Mutating a helical minibinder against a ferritin/Dps domain protein

The binder covers a long stretch of helix and loop on a ferritin/Dps domain-containing protein from Planctomycetota. The surface is largely nonpolar at one end, with aromatic rings in the middle and exposed backbone and charged groups at the other.

Target: MEDVCELLNDLLVIENRSLPMYLASARPWSGPEGAAAQAELSKIAVDQRRIVDILGGLIVSRGGMVDMGEFPMEFTDLHDLSVSFVLPQIIRRQRSDIVNIQRIAEQLSSDVACRSIAEEALGSAKGHLELLEELASARTVA

Starting binder, 66 residues: GAAREFRKISAKSEIKYLEKEIPFQKEHLEEKIREGASEERIKHHADNIAYQEREYREYVEELKRL

Folding the sequences together gives this model.
Amino acid sequence: MEDVCELLNDLLVIENRSLPMYLASARPWSGPEGAAAQAELSKIAVDQRRIVDILGGLIVSRGGMVDMGEFPMEFTDLHDLSVSFVLPQIIRRQRSDIVNIQRIAEQLSSDVACRSIAEEALGSAKGHLELLEELASARTVA
Amino acid sequence: GAAREFRKISAKSEIKYLEKEIPFQKEHLEEKIREGASEERIKHHADNIAYQEREYREYVEELKRL
């Protein structure tokens, strides 16, 4: 059994070092269509930073050691690719993150406060997936 | 308290990331210039590097206040 702070750190790393967080910082796209994608990614990053702050505070208050994680190196390979090529990868990773967040939330069942923030992260990630899928659908229709 | 202590940890982590990312981005921009990228793409990339440099300075200043 993983302890609570290990689970909180696993969730923090997912939220802090996800592909949307990277792209919100790196901002690889320009032009009107790229601007729309950047705007949505920025909103996702704001939501995720709030959750990271809550998780970080919980870990510290419980005497745990915070692990902020690192971005996977392969994210740097996406700089020169169009939003059309990258968006499916963002969606695929979002689906994987949702699975991992749900698994963490289930393992926090004995800690109501921590389970509550994990459930909030899960709901937020599902909402973000819907936004990303809308972006992808709009591009294929045009 | 706990929130302030986490903000210190977070700022240090972002500084460490940007200290690696910004030089990488500068090298990547030089490569784009050598490959003949458009003036618009070069300017966009340079503007993003400047944005990251501002973020770096903001984290450094935040850490001084914490």

The binder's first helix runs from target Val60 and Met68, past Phe71, to Asp80, while its second meets the loop around target Arg27. All structures and outcomes here are computed, not measured. Each variant is made from, and compared with, the incumbent, the best design so far.

1. With Y17L, predicted binding comes out weaker than for the incumbent. Binder residue 17 touches target Phe71 either way, and new hydrogen bonds elsewhere do not compensate. A short, branched leucine may cover that ring less well than tyrosine.

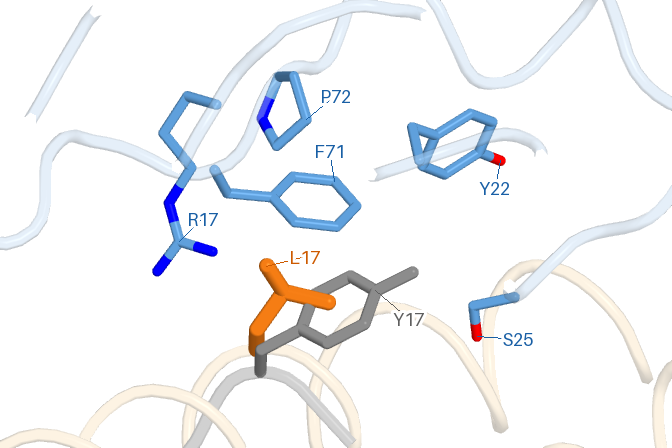
Y17L near target Arg17, Tyr22 and Phe71, with the old side chain gray, the new one orange and target residues blue. These views use one predicted model apiece and draw its polar contacts as dashes; the text goes by what most predictions agree on, which may be fewer bonds.

2. When A2L and Y17M are modeled together, the complex is about as stable as before. Binder Leu2 keeps alanine's contacts with target Val60 and Ser61, while Met17 reaches target Arg17 and Pro72 as well as Phe71. Methionine's length may make it a passable substitute for tyrosine, though it is not tested alone.

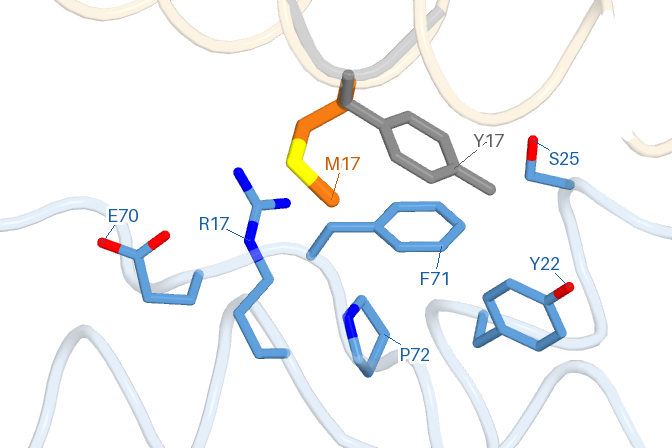
Y17M beside target Arg17, Phe71 and Pro72.

3. F24Y with N48Q is predicted to be neutral. The hydroxyl of binder Tyr24 adds a hydrogen bond to target Asp77, and Gln48 bonds to the backbone of target Ala26 as well as Arg27. Such surface bonds may only replace bonds to water.

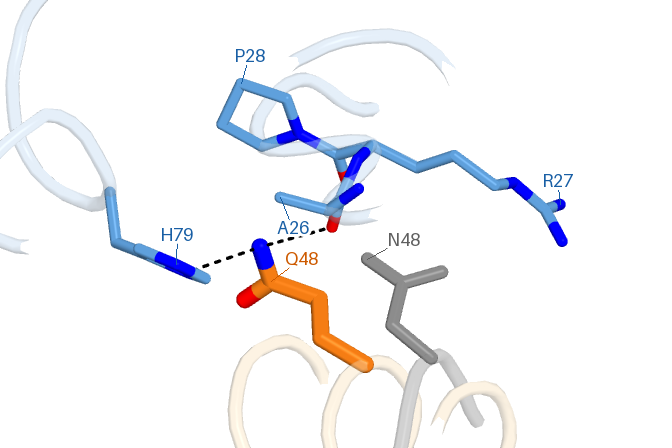
N48Q at target Ala26, Arg27 and Pro28.

4. On adding S13E and N48M, modeled binding drops. Binder residue 13 loses its hydrogen bond to target Arg17, and glutamate forms no salt bridge in its place. Met48 touches target Ala26 but cannot replace asparagine's bond to the Arg27 backbone. Either loss could be responsible.

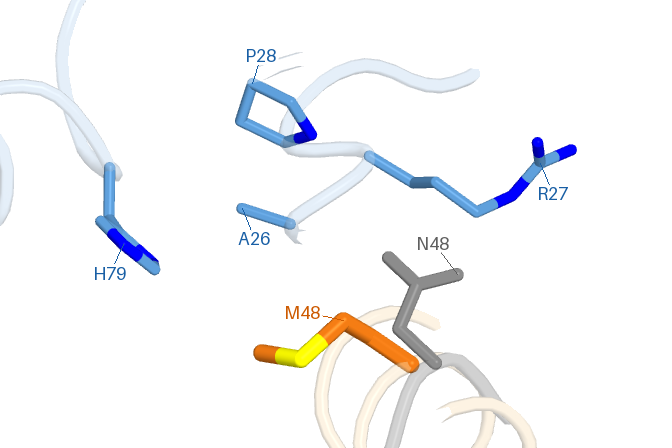
N48M near target Ala26 and Arg27.

5. The N48D, Q52G variant is a predicted equivalent of the incumbent. Binder Asp48 trades the backbone bond for a salt bridge with target Arg27, and Gly52 gives up glutamine's bond to target Ser25. The changes may offset each other, or both may matter little.

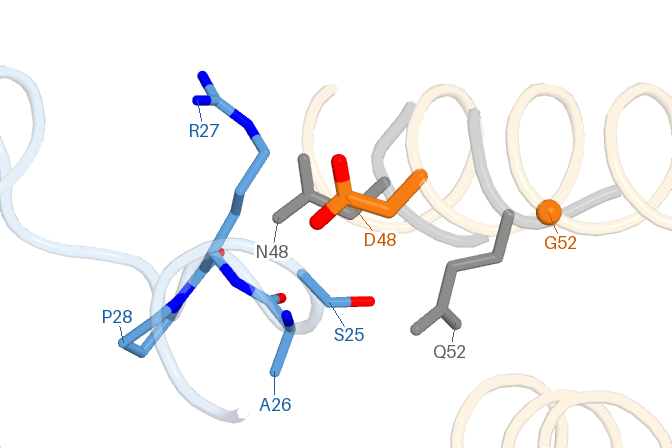
N48D and Q52G facing target Ser25, Ala26 and Arg27.

6. With R41K and N48Q, computed binding is about equal to the incumbent's. Binder Arg41 only grazes target Asp80, so little is lost when lysine makes no lasting contact. Gln48 still hydrogen-bonds to target Arg27.

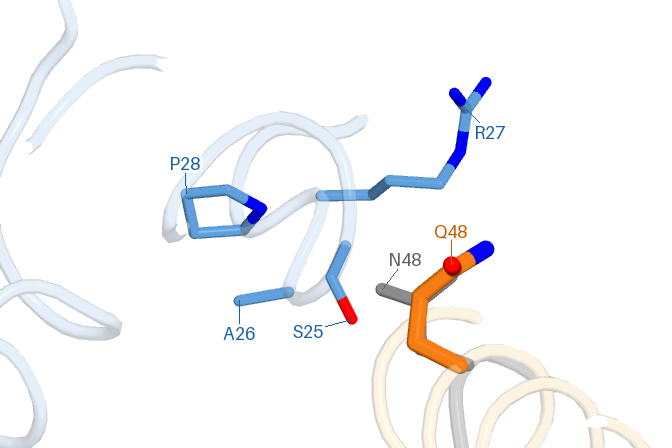
N48Q alongside target Ala26, Arg27 and Pro28.

7. Modeling E21Y leaves the stability of the complex essentially unchanged. Binder Glu21 hydrogen-bonds to target Tyr22, whereas tyrosine lies against Tyr22, Ala26 and Phe71. The added nonpolar contact seems only to balance the lost bond and the cost of fitting a ring.

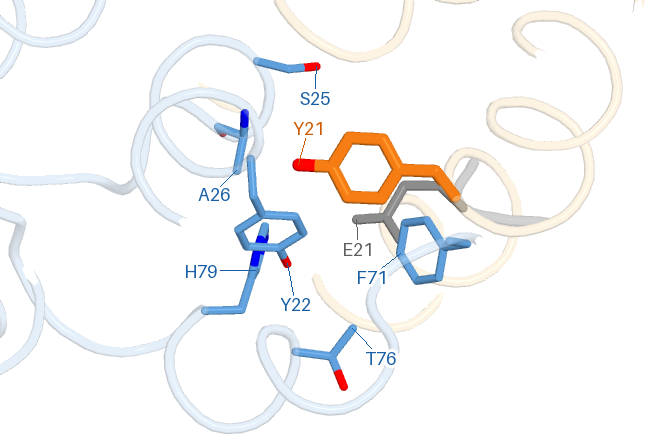
E21Y among target Tyr22, Ala26 and Phe71.

8. For S13H with E55I, the predicted verdict is neutral. Binder His13 keeps serine's contacts with target Arg17 and Met68 and adds a bond to the Gly69 backbone, so there is evidently room for it. Binder residue 55 goes from brushing target Ser25 to no stable contact.

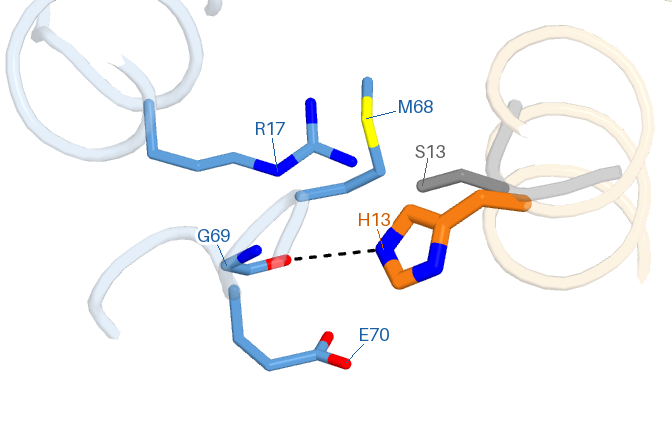
S13H beside target Arg17, Met68 and Gly69.

9. With E5F and N48W in place, binding falls in the model. Binder Phe5 meets target Val60, just as glutamate does. Trp48 exchanges Arg27 for target Ser25, Ala26 and His79, and binder Glu21 loses its bond to target Tyr22. The bulky indole may disturb the fit, but its effect is not isolated.

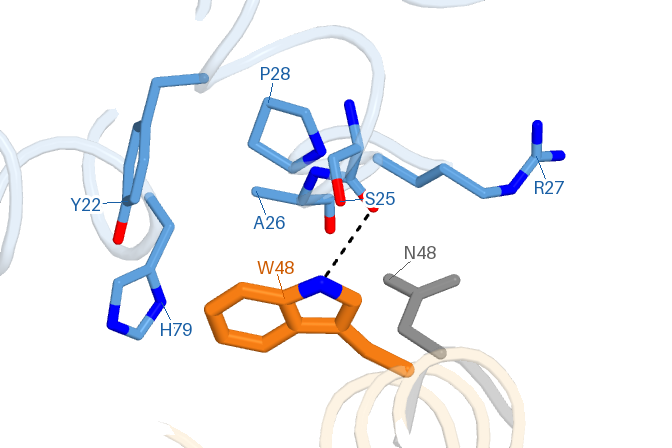
N48W near target Ser25, Ala26, Arg27 and His79.

10. The A2F, I9F variant is a predicted weaker binder. Binder Phe2 finds no partners beyond target Val60 and Ser61. Binder Ile9 rests on target Val66 and Met68, but Phe9 only skims Met68. That lost packing is the likelier cause, although either ring could contribute.

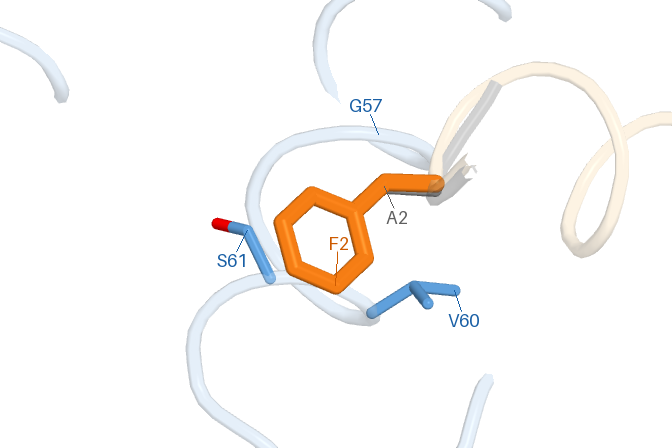
A2F against target Gly57, Val60 and Ser61.

11. With E5Q, predicted binding matches the incumbent's. Binder residue 5 leans on target Val60 with either side chain, presumably through its methylene groups, so the charge seems unimportant.

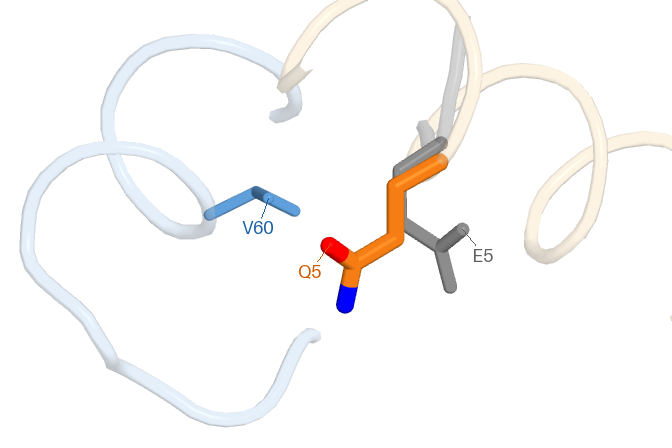
E5Q next to target Val60.

12. When F24Y is modeled alone, the complex is hardly affected. The binder's ring stays on target Thr76 and the bond to Asp77 reappears. That bond brings no detectable predicted benefit, as variant 3 suggests.

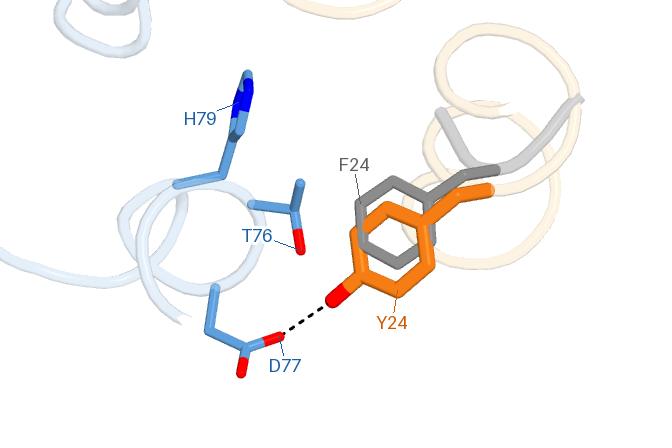
F24Y near target Thr76, Asp77 and His79.

13. N48Q by itself is also computed to be neutral. The longer amide bonds to the backbone of target Ala26 and Arg27, where asparagine reaches only Arg27. Either amide appears to suit this loop.

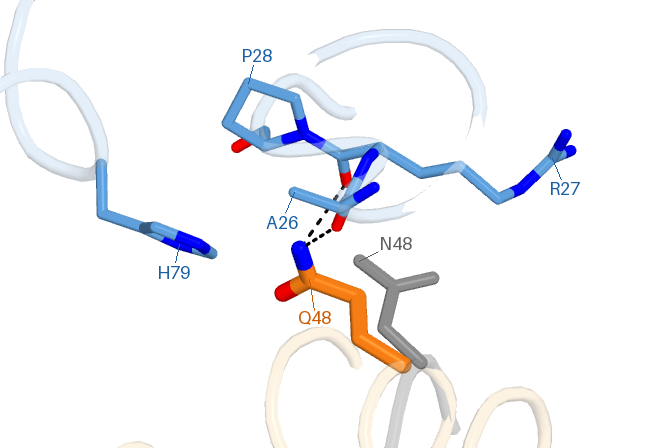
N48Q facing target Ala26, Arg27 and Pro28.

14. On introducing E21L, modeled binding rises. Binder residue 21 gives up its hydrogen bond to target Tyr22 and instead nestles against Tyr22 and Phe71, while binder Tyr17 and Lys20 gain contacts nearby. Leucine probably fills this aromatic patch without the cost of burying a charge or accommodating tyrosine's bulk. The E21L design becomes the incumbent.

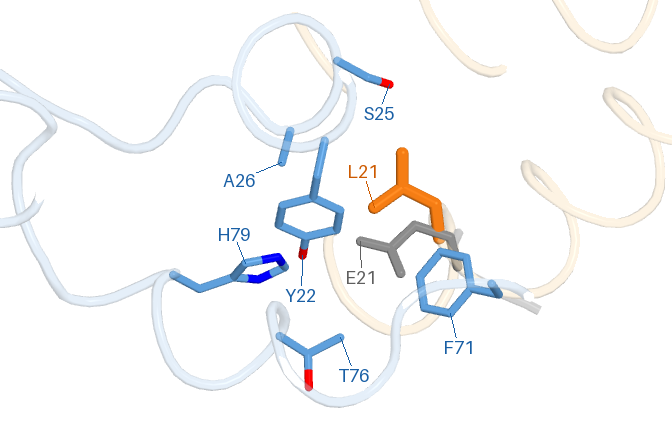
E21L among target Tyr22, Ala26 and Phe71.

15. The E14S, H45I variant, built on E21L, is a predicted improvement. Binder residue 14 loses its salt bridge with target Arg17, and binder residue 45 its contact with target Trp29; neither replacement holds a contact. Elsewhere, binder Tyr17 gains target Ser25, Leu21 gains Ala26, and Arg41 bonds to the His79 backbone, while bonds from binder Gln25 and His28 are lost. The binder may settle differently, but the contacts do not clearly explain the gain or credit either mutation. Both are carried forward.

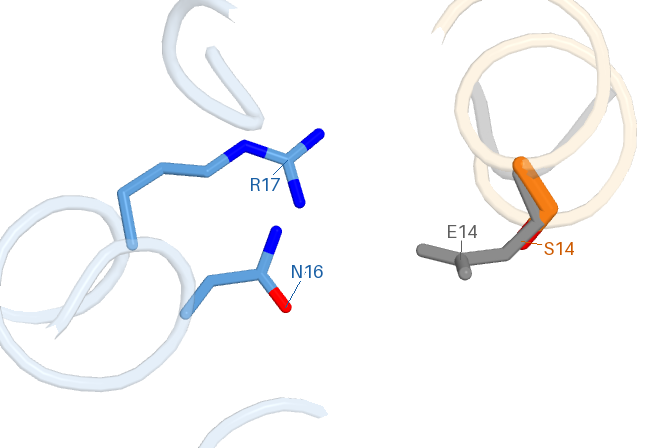
E14S near target Asn16 and Arg17.

16. With Q25R and I45Y, predicted binding is weaker than for the new incumbent. Binder Arg25 keeps glutamine's bond to the target Ala26 backbone and adds packing, and Tyr45 restores contact with target Trp29. However, binder Tyr17 leaves target Ser25 and Leu21 leaves Ala26. The larger side chains may undo the preceding adjustment.

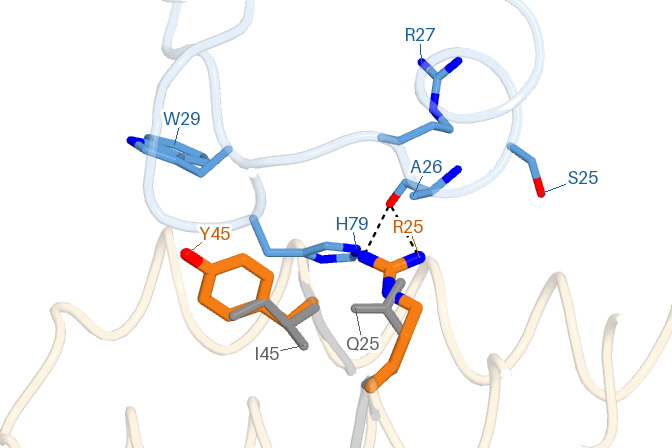
Q25R and I45Y near target Ala26, Trp29 and His79.

17. When F6N and F24S are modeled, the complex is destabilized. Binder Phe6 spans target Val52, Asp53, Gly56, Val66 and Met68; asparagine bonds to the Asp53 backbone and touches Gly56 and Gly57, but abandons the hydrophobic side chains. Binder Ser24 scarcely reaches target Thr76 and His79. Lost nonpolar burial is the likely cause, though the two sites cannot be separated.

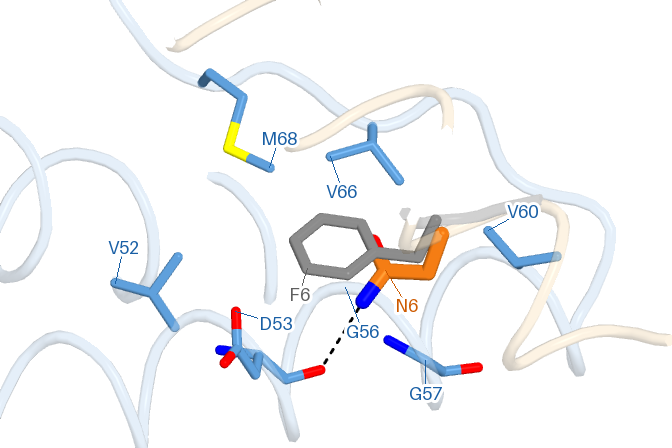
F6N over target Val52, Asp53, Gly56, Val66 and Met68.

18. Y17F with L21F is a predicted loss. Binder Phe17 keeps target Phe71 but exchanges Arg17 and Ser25 for Tyr22. Binder Phe21 spreads beyond leucine's partners to target Tyr22, Ser25 and His79, while the bonds from binder Gln25 and Arg41 to the target backbone disappear. This suggests crowding.

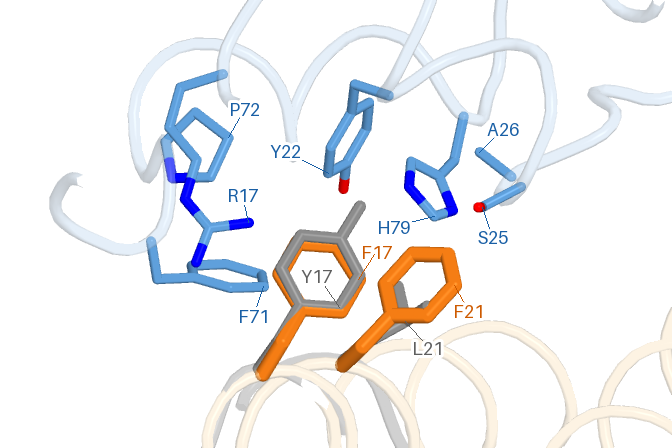
L21F and Y17F among target Arg17, Tyr22, Ala26, Phe71 and His79.

19. With L21F alone, binding again drops in the model. The ring makes the same broad contacts and the same backbone bonds are lost, so Y17F is not needed for the decline. As with tyrosine in variant 7, a ring here touches more of the target yet seems to fit less well than leucine.

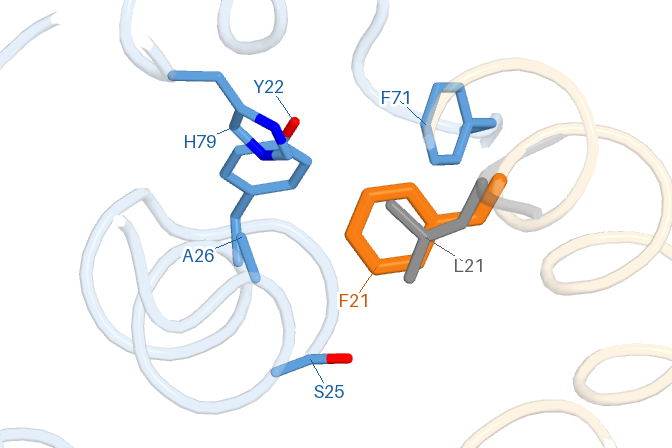
L21F against target Tyr22, Ser25, Ala26, Phe71 and His79.

The best design overall is variant 15, carrying E14S, E21L and H45I. It is predicted to bind far better than the starting design, and its interface is modeled with confidence.

Final binder: GAAREFRKISAKSSIKYLEKLIPFQKEHLEEKIREGASEERIKHIADNIAYQEREYREYVEELKRL

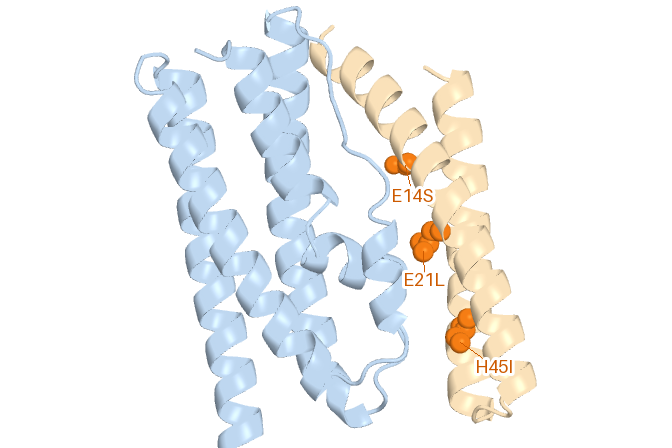
The final complex, with the target pale blue, the binder pale orange and the side chains that differ from the start as orange spheres.

For this target, the predictions favor nonpolar side chains of the right size along the binder's first helix. The clearest case is leucine at 21, against target Ala26 and Phe71, where it does better than glutamate or phenylalanine. Tyrosine at 17 is preferred to leucine beside target Phe71. Evidence from paired mutations supports keeping Phe6 and Ile9 on the patch around target Val66, and a ring at 24 over target Thr76.

Polar groups complete the modeled interface: binder Ser13 bonds to target Arg17, Gln25, His44 and Asn48 bond to the target backbone at Ala26 and Arg27, and Lys32 and Arg41 pair with target Asp80. Either amide serves at 48, whereas methionine and tryptophan there appear only in variants predicted to be weaker. Ser14 and Ile45 are favored as a pair, although neither has a steady contact. The predictions argue against adding bulk or surface hydrogen bonds merely to gain contacts, and against trading away the hydrophobic anchors.